Target, an HNH nuclease domain-containing protein from Hexamita inflata (possibly a single domain): MSQAYKNLYFTIYKLIFPNYIVTQEGHLFNKDTNVQVPEYLKNKYLYVHLFNKQIPVHLIVALKYLGPRPRPTKDHQIDHCNINSTDNSVGNLRYVTRRQNCMNRSKMGTTVMVYVDELPEDAIEFRIEDFDNMFIDENKQIYIKLQNHYRKVNLNNGKYSLLDKHHIRQSIDIQDL

Starting minibinder, 79 residues: QLKTYYIAIRFKDNDPDLIEDFLEKMDRLEKVANPQLQAAVRQVKSAVENWDLSAEYAPVKVRTSDEDLDRLMAVARSN

Computed backbone of the complex, before any changes:
């Protein structure tokens, strides 16, 4: 379990649930003041800002009323049954597997890019027809020169996916380099 | 040999499930990593945990070896 996941669970179970009312309609109220906690829309989901964290309302409601996420945790997500991602009422939330959630199939949803200030000393200009601003090192690692740095291109299943000078996506097998 | 790498991480729609899954992968890597890779993993986790959701991506600067970077990226990009 990640430290961030542990910190989020601690905040919800140990700080939020004892001090806030979480309604079945998906709203939070301060138990002492009875004031509703403001909700903030971010990329189609509602969040609250409590204890110096932005916390999804649907996670708070699901943990309160549906219980801990089923195991294995990585295989389950919270789904909004009516597709209204701002409706965090208990009746509209469920745990689903990744295979049941069609939205997650388009889910190359995490993108990780790597940059460097300088090329390796052994890098030379990569010259093949229709490619500019590219360099290759002894290990066949490709870099693309940008304005102030170089992008270290991801090698995926033995292939680079690169834009040529005509902005056409080309697939290059590392074995051909 | 240690080099400086800049890592930019984006989660589609700032989906909290993607963020949670990413952090769980980082936790698993941290448990088995050597001390230098552990330090890089902690920097990545901190950047994601403290990410301003109004920003397009979570930026992080790490100083690590090529080998440890490759291990980190393989896990970060895994499904």

The binder's first strand pairs with the target through backbone hydrogen bonds to Gly109, Thr111, Met113 and Tyr115. Its third helix covers the target's Val112, Val114, Lys152 and Asn154, while its first helix reaches the target's N-terminus, Gln77 and Arg98. All structures and changes in binding are computed, not measured. Each variant is compared with its parent, the best design up to that point.

## Variant 1

Y5R, A8E, F11Y and L69F together are computed to be strongly unfavorable. In the parent, these positions contact the target's Val114 and Val116, Met113, Thr110, and Lys152, respectively. The variant cannot be placed reliably, and no single mutation can be blamed.

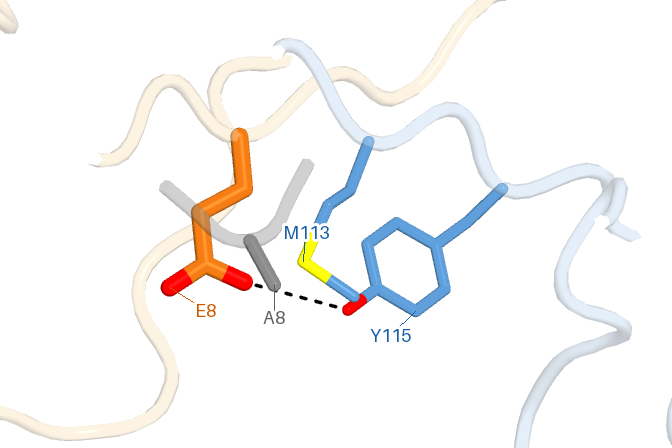
A8E beside the target's Met113 and Tyr115, with the old side chain gray, the new one orange and target residues blue. In every panel, a dashed line is a polar contact in that particular model; some don't hold up in repeat predictions, and the text doesn't count them.

## Variant 2

With A8E and D66E, the modelled interface improves. Binder Glu8 keeps the backbone pairing with target Met113 and adds a hydrogen bond and packing against Tyr115. On the third helix, Asp66 has no persistent contact, whereas the longer Glu66 forms a salt bridge with target Lys152, despite the like charge of nearby Asp137. Either mutation could explain the gain, and both are carried forward.

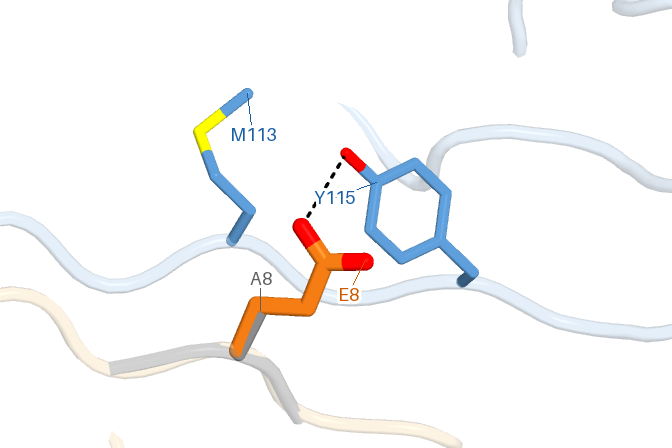
A8E with the target's Met113 and Tyr115, the old binder overlaid on the new pose.

## Variant 3

The combination of Y5D, E8V, R10T and R77Y comes out far behind in the prediction. No reliable pose emerges. Possible costs include losing the Tyr5 ring from the target's Val114 and Val116, and the hydrogen bonds from binder Arg77 to target Asn154 and the Val112 backbone.

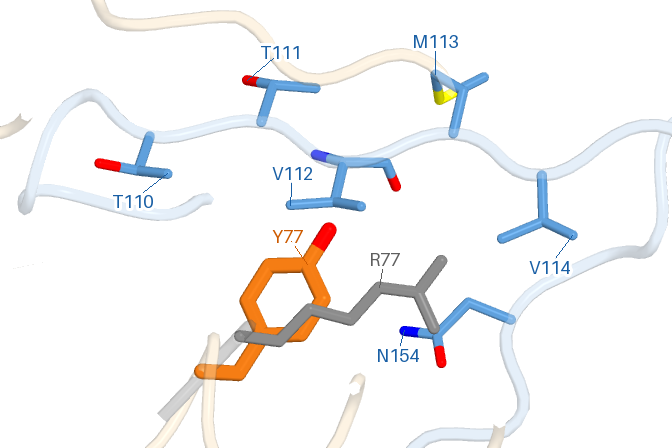
R77Y overlaid on the parent's pose, with target residues Thr110 to Val114 and Asn154.

## Variant 4

E66Y alone is computed to be highly unfavorable. Its binding mode is uncertain, but a bulky, neutral ring cannot reproduce the salt bridge to target Lys152, which may explain the loss.

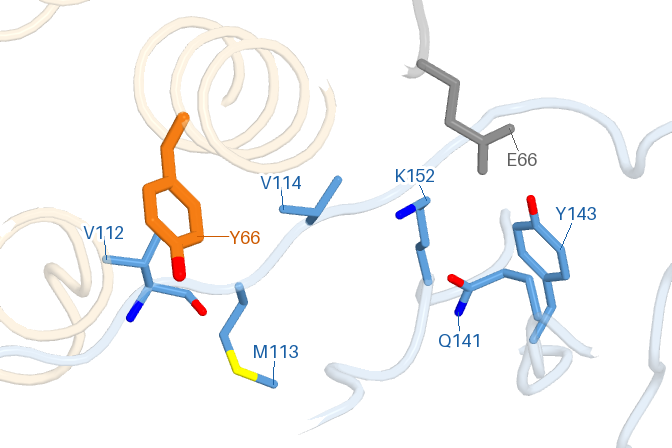
E66Y overlaid on the parent's pose, near the target's Gln141, Tyr143 and Lys152.

## Variant 5

The modelled interface deteriorates sharply with I9T, K12L, L18K and R77E. No dependable pose is found. Binder Ile9 and Leu18, which rest against target Val112 and Met108–Gly109, become polar, Lys12 beside Gly109 loses its charge, and Arg77 gives way to a carboxylate unable to donate its hydrogen bonds. Any of these could contribute.

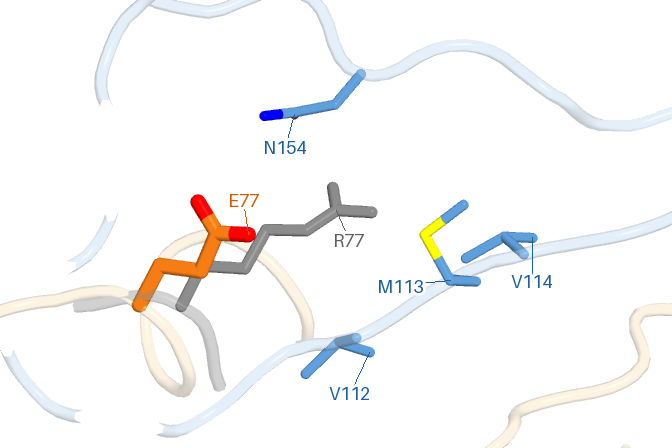
R77E overlaid on the parent's pose, with the target's Val112, Met113, Val114 and Asn154.

## Variant 6

W51M comes out ahead in the prediction. Binder Trp51, in a loop, has no persistent target contact, and Met51 only grazes target Ala4. Elsewhere, the binder gains hydrogen bonds from the Asn14 backbone to target Tyr5 and from Glu49 to the Gln3 backbone, while Asp17 meets Lys74. The benefit therefore seems indirect, with the smaller, flexible side chain perhaps easing the fit against the target's N-terminal helix. Met51 is retained.

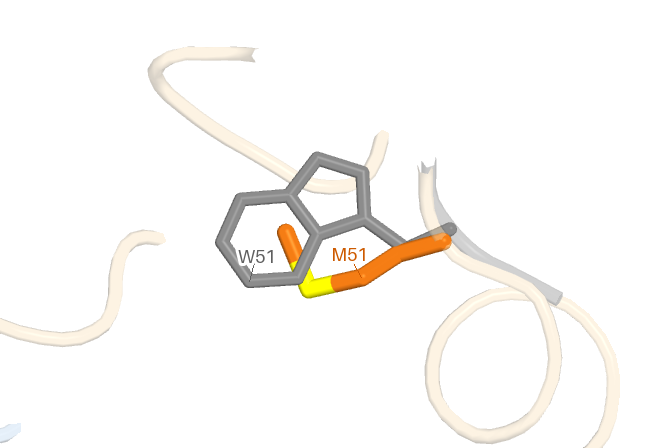
W51M, the old binder overlaid on the new pose, with no target residue close enough to draw.

## Variant 7

R10E with L53I is computed to be unfavorable. Binder Glu10 preserves the backbone pairing with target Thr111. Leu53, however, lies against the target's Ala4, Tyr5 and Leu8, whereas Ile53 meets Gln54 instead, and the contacts gained with W51M disappear. The β-branched side chain may fit this patch poorly, although the charge reversal could also matter.

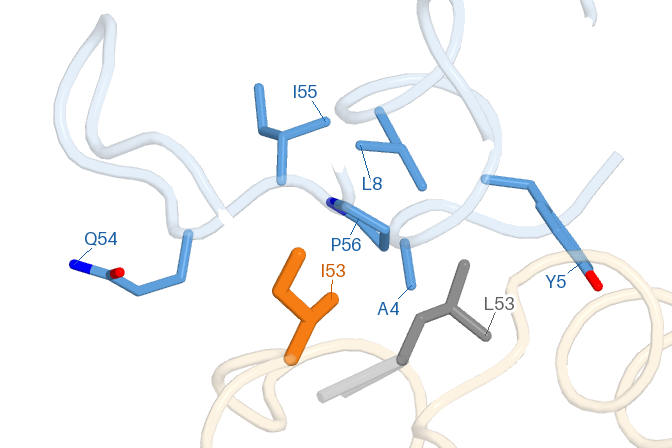
L53I with the target's Ala4, Tyr5, Leu8 and Gln54.

## Variant 8

With P16L, D17G, L18I and L29F, all in the first helix, the modelled interface improves. Binder Pro16 touches only target Tyr5, whereas Leu16 also reaches Met1, Arg69, Thr73 and Lys74. Gly17 trades the Lys74 contact for a backbone hydrogen bond to target Arg98. Ile18 stays against Gly109, and position 29 still makes no lasting contact. Broader packing by Leu16 is a plausible but untested cause, and all four mutations pass to the new parent.

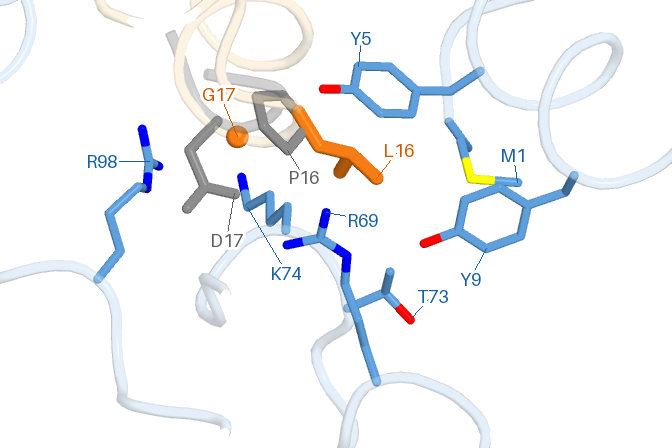
P16L and D17G with the target's Met1, Tyr5, Arg69, Thr73, Lys74 and Arg98.

## Variant 9

G17D, L69T, A76W and S78T are jointly computed to be very unfavorable. Binder Asp17 forms salt bridges with target Arg69 and Arg98, Trp76 leans on Val112, Thr69 stays against Lys152, and Thr78 loses a faint contact with Ser106. The new salt bridges evidently do not compensate, perhaps because binder Asn14 and Asp15 lose their hydrogen bonds to target Tyr5 and Gln77.

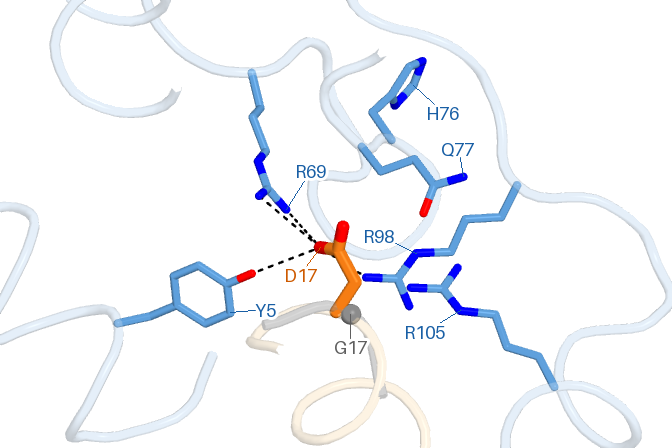
G17D with the target's Tyr5, Arg69, Gln77 and Arg98, the old binder overlaid on the new pose.

## Variant 10

Pairing D15N with R77V puts the design far behind in the prediction. Binder Asn15 still hydrogen-bonds to target Gln77. Val77 keeps the packing against target Val112 but cannot replace arginine's hydrogen bonds to that backbone and Asn154. This is a likely cost, though binder Leu16 also leaves target Met1 and Arg69.

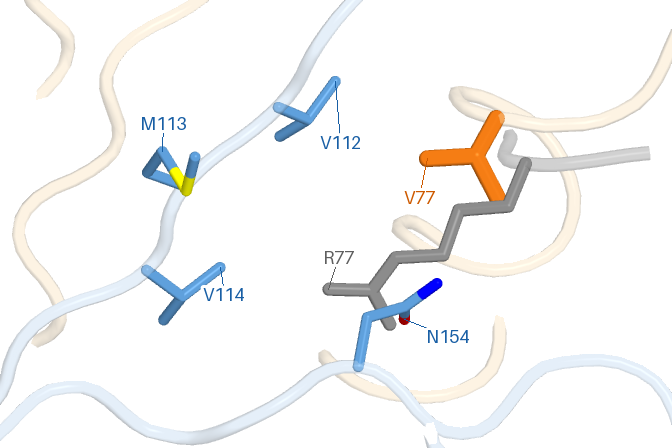
R77V with the target's Val112, Met113, Val114 and Asn154.

## Variant 11

Under A55G and A76E, the modelled interface deteriorates markedly. Both alanines touch the target only lightly. Gly55 loses contact with target Lys42, and Glu76 lies against Thr110 without a charge partner. A looser loop or an unpaired carboxylate might be responsible, and binder Asn14 and Asp15 again lose their hydrogen bonds.

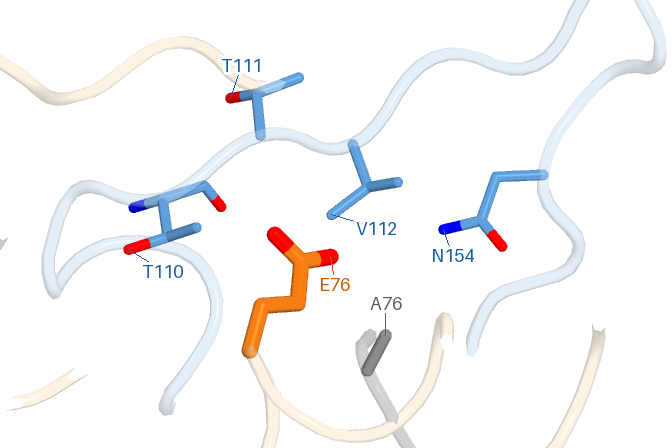
A76E with the target's Thr110, Thr111, Val112 and Asn154.

## Variant 12

D15E plus I19W is computed to be strongly unfavorable. Binder Glu15 loses aspartate's hydrogen bond to target Gln77, and Trp19 brushes target Lys14 instead of Ser2 and Tyr5. The pose shifts and binder Leu16 leaves Thr73 and Lys74, suggesting that one or both larger side chains fit poorly.

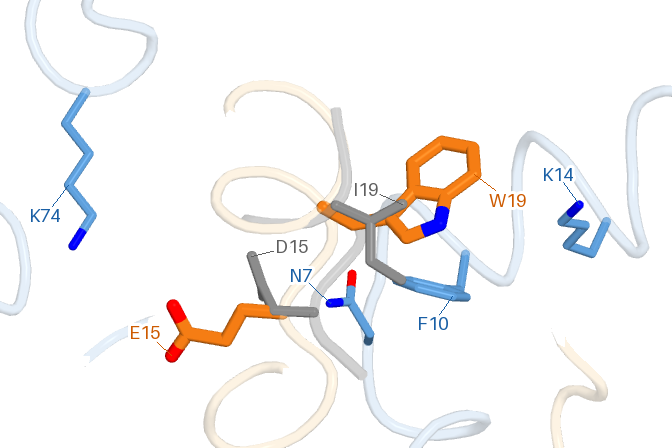
D15E and I19W with the target's Asn7, Phe10, Lys14 and Lys74, the old binder overlaid on the new pose.

## Variant 13

K12R, E49M, E66D and N79M together fall far behind in the prediction. Binder Arg12 adds a hydrogen bond to the target's Met108 backbone. However, Met49 and Met79 lose hydrogen bonds near the target's N-terminus and at Lys107, respectively, and the shorter Asp66 no longer engages Lys152 or Tyr143. These losses probably outweigh the gain.

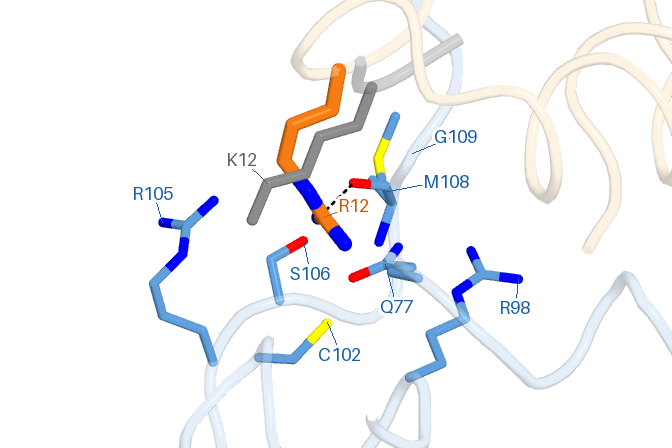
K12R with the target's Arg105, Ser106, Met108 and Gly109.

## Variant 14

The modelled interface deteriorates greatly with E66F and N79Q. Binder Phe66 rests against target Asn139, Gln141 and Lys152 but gives up the salt bridge and the Tyr143 hydrogen bond. Gln79 loses contact with Ser106 and Lys107. As with E66Y, an aromatic ring appears to be a poor substitute for glutamate, though here Gln79 may share the blame.

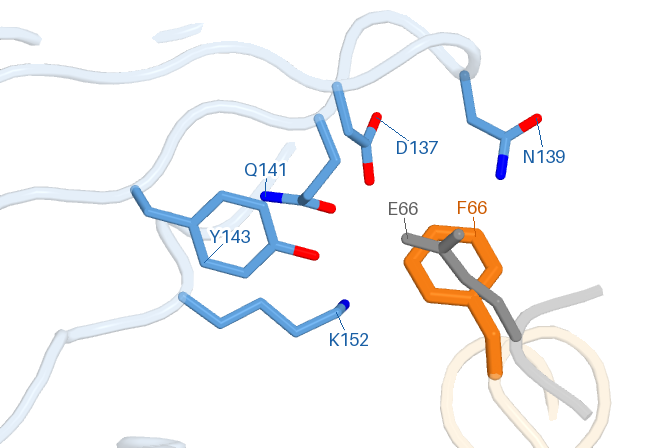
E66F with the target's Asp137, Asn139, Gln141, Tyr143 and Lys152.

## Variant 15

On its own, F11Y is computed to be highly unfavorable. Binder Tyr11 contacts target Thr110 as Phe11 does, so the local contacts do not explain the result. The added hydroxyl may disturb the following loop, where binder Asp13, Asn14 and Asp15 lose interactions with target Tyr45, Tyr5 and Gln77.

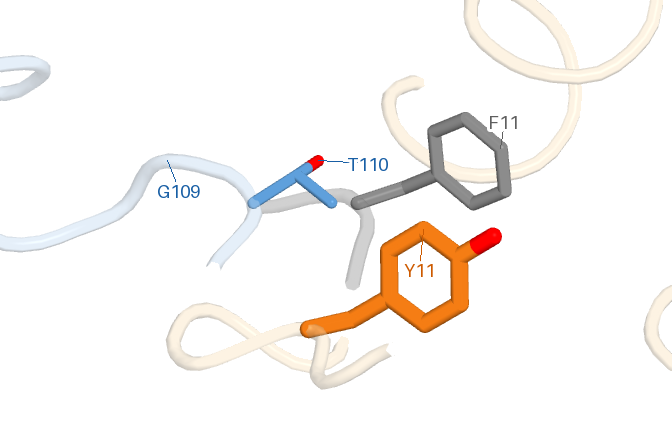
F11Y with the target's Gly109 and Thr110.

## Variant 16

Y5M with N79W comes out behind in the prediction. Binder Tyr5 covers the target's Val114 and Val116, while Met5 only skims Tyr115 and Val116. Trp79 loses asparagine's contacts with Ser106 and Lys107. Either loss could account for the decline.

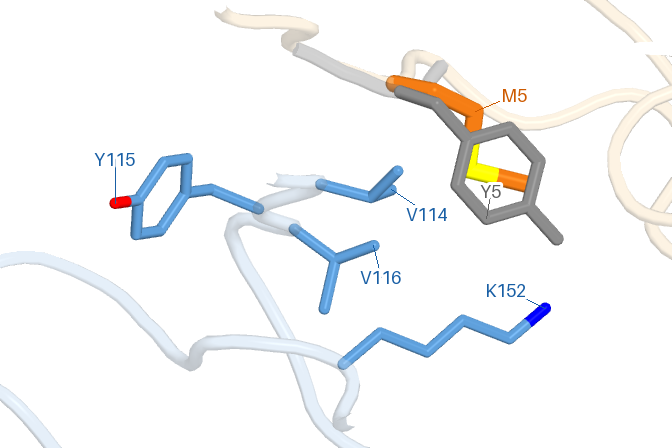
Y5M with the target's Val114, Tyr115, Val116 and Lys152.

## Final design

Variant 8 is the best overall, with the sequence: QLKTYYIEIRFKDNDLGIIEDFLEKMDRFEKVANPQLQAAVRQVKSAVENMDLSAEYAPVKVRTSEEDLDRLMAVARSN

It carries A8E, P16L, D17G, L18I, L29F, W51M and D66E. It comes out far ahead of the starting design in the prediction, and its interface is modelled with confidence.

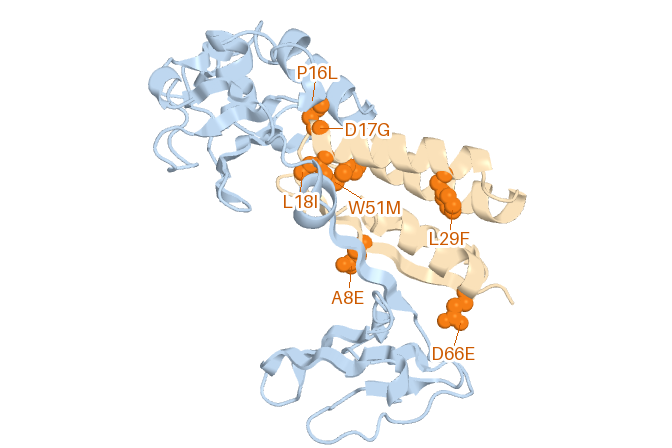
The final complex, with the target pale blue, the binder pale orange and mutated side chains as orange spheres.

The predictions favor a binder strand paired along the target's Gly109 to Tyr115, with binder Tyr5, Ile9, Phe11 and Met73 covering target Thr110, Val112, Val114 and Val116, and Glu8 against Tyr115. On the third helix, they favor glutamate at 66 and aspartate at 70 to pair with target Lys152, and arginine at 77 to hydrogen-bond with Asn154 and the Val112 backbone. Around the target's N-terminal helix, leucines at binder positions 16 and 53 supply packing, and methionine is preferred to tryptophan at 51. Short polar side chains, binder Asp15 and Asn79, suit target Gln77 and Lys107.

The clearest mutations to avoid are tyrosines at 11 and 66, each computed to be strongly unfavorable alone. Replacing Tyr5, Arg77 or Asn79, or enlarging Ala76, is also disfavored, though only on the evidence of combined mutations.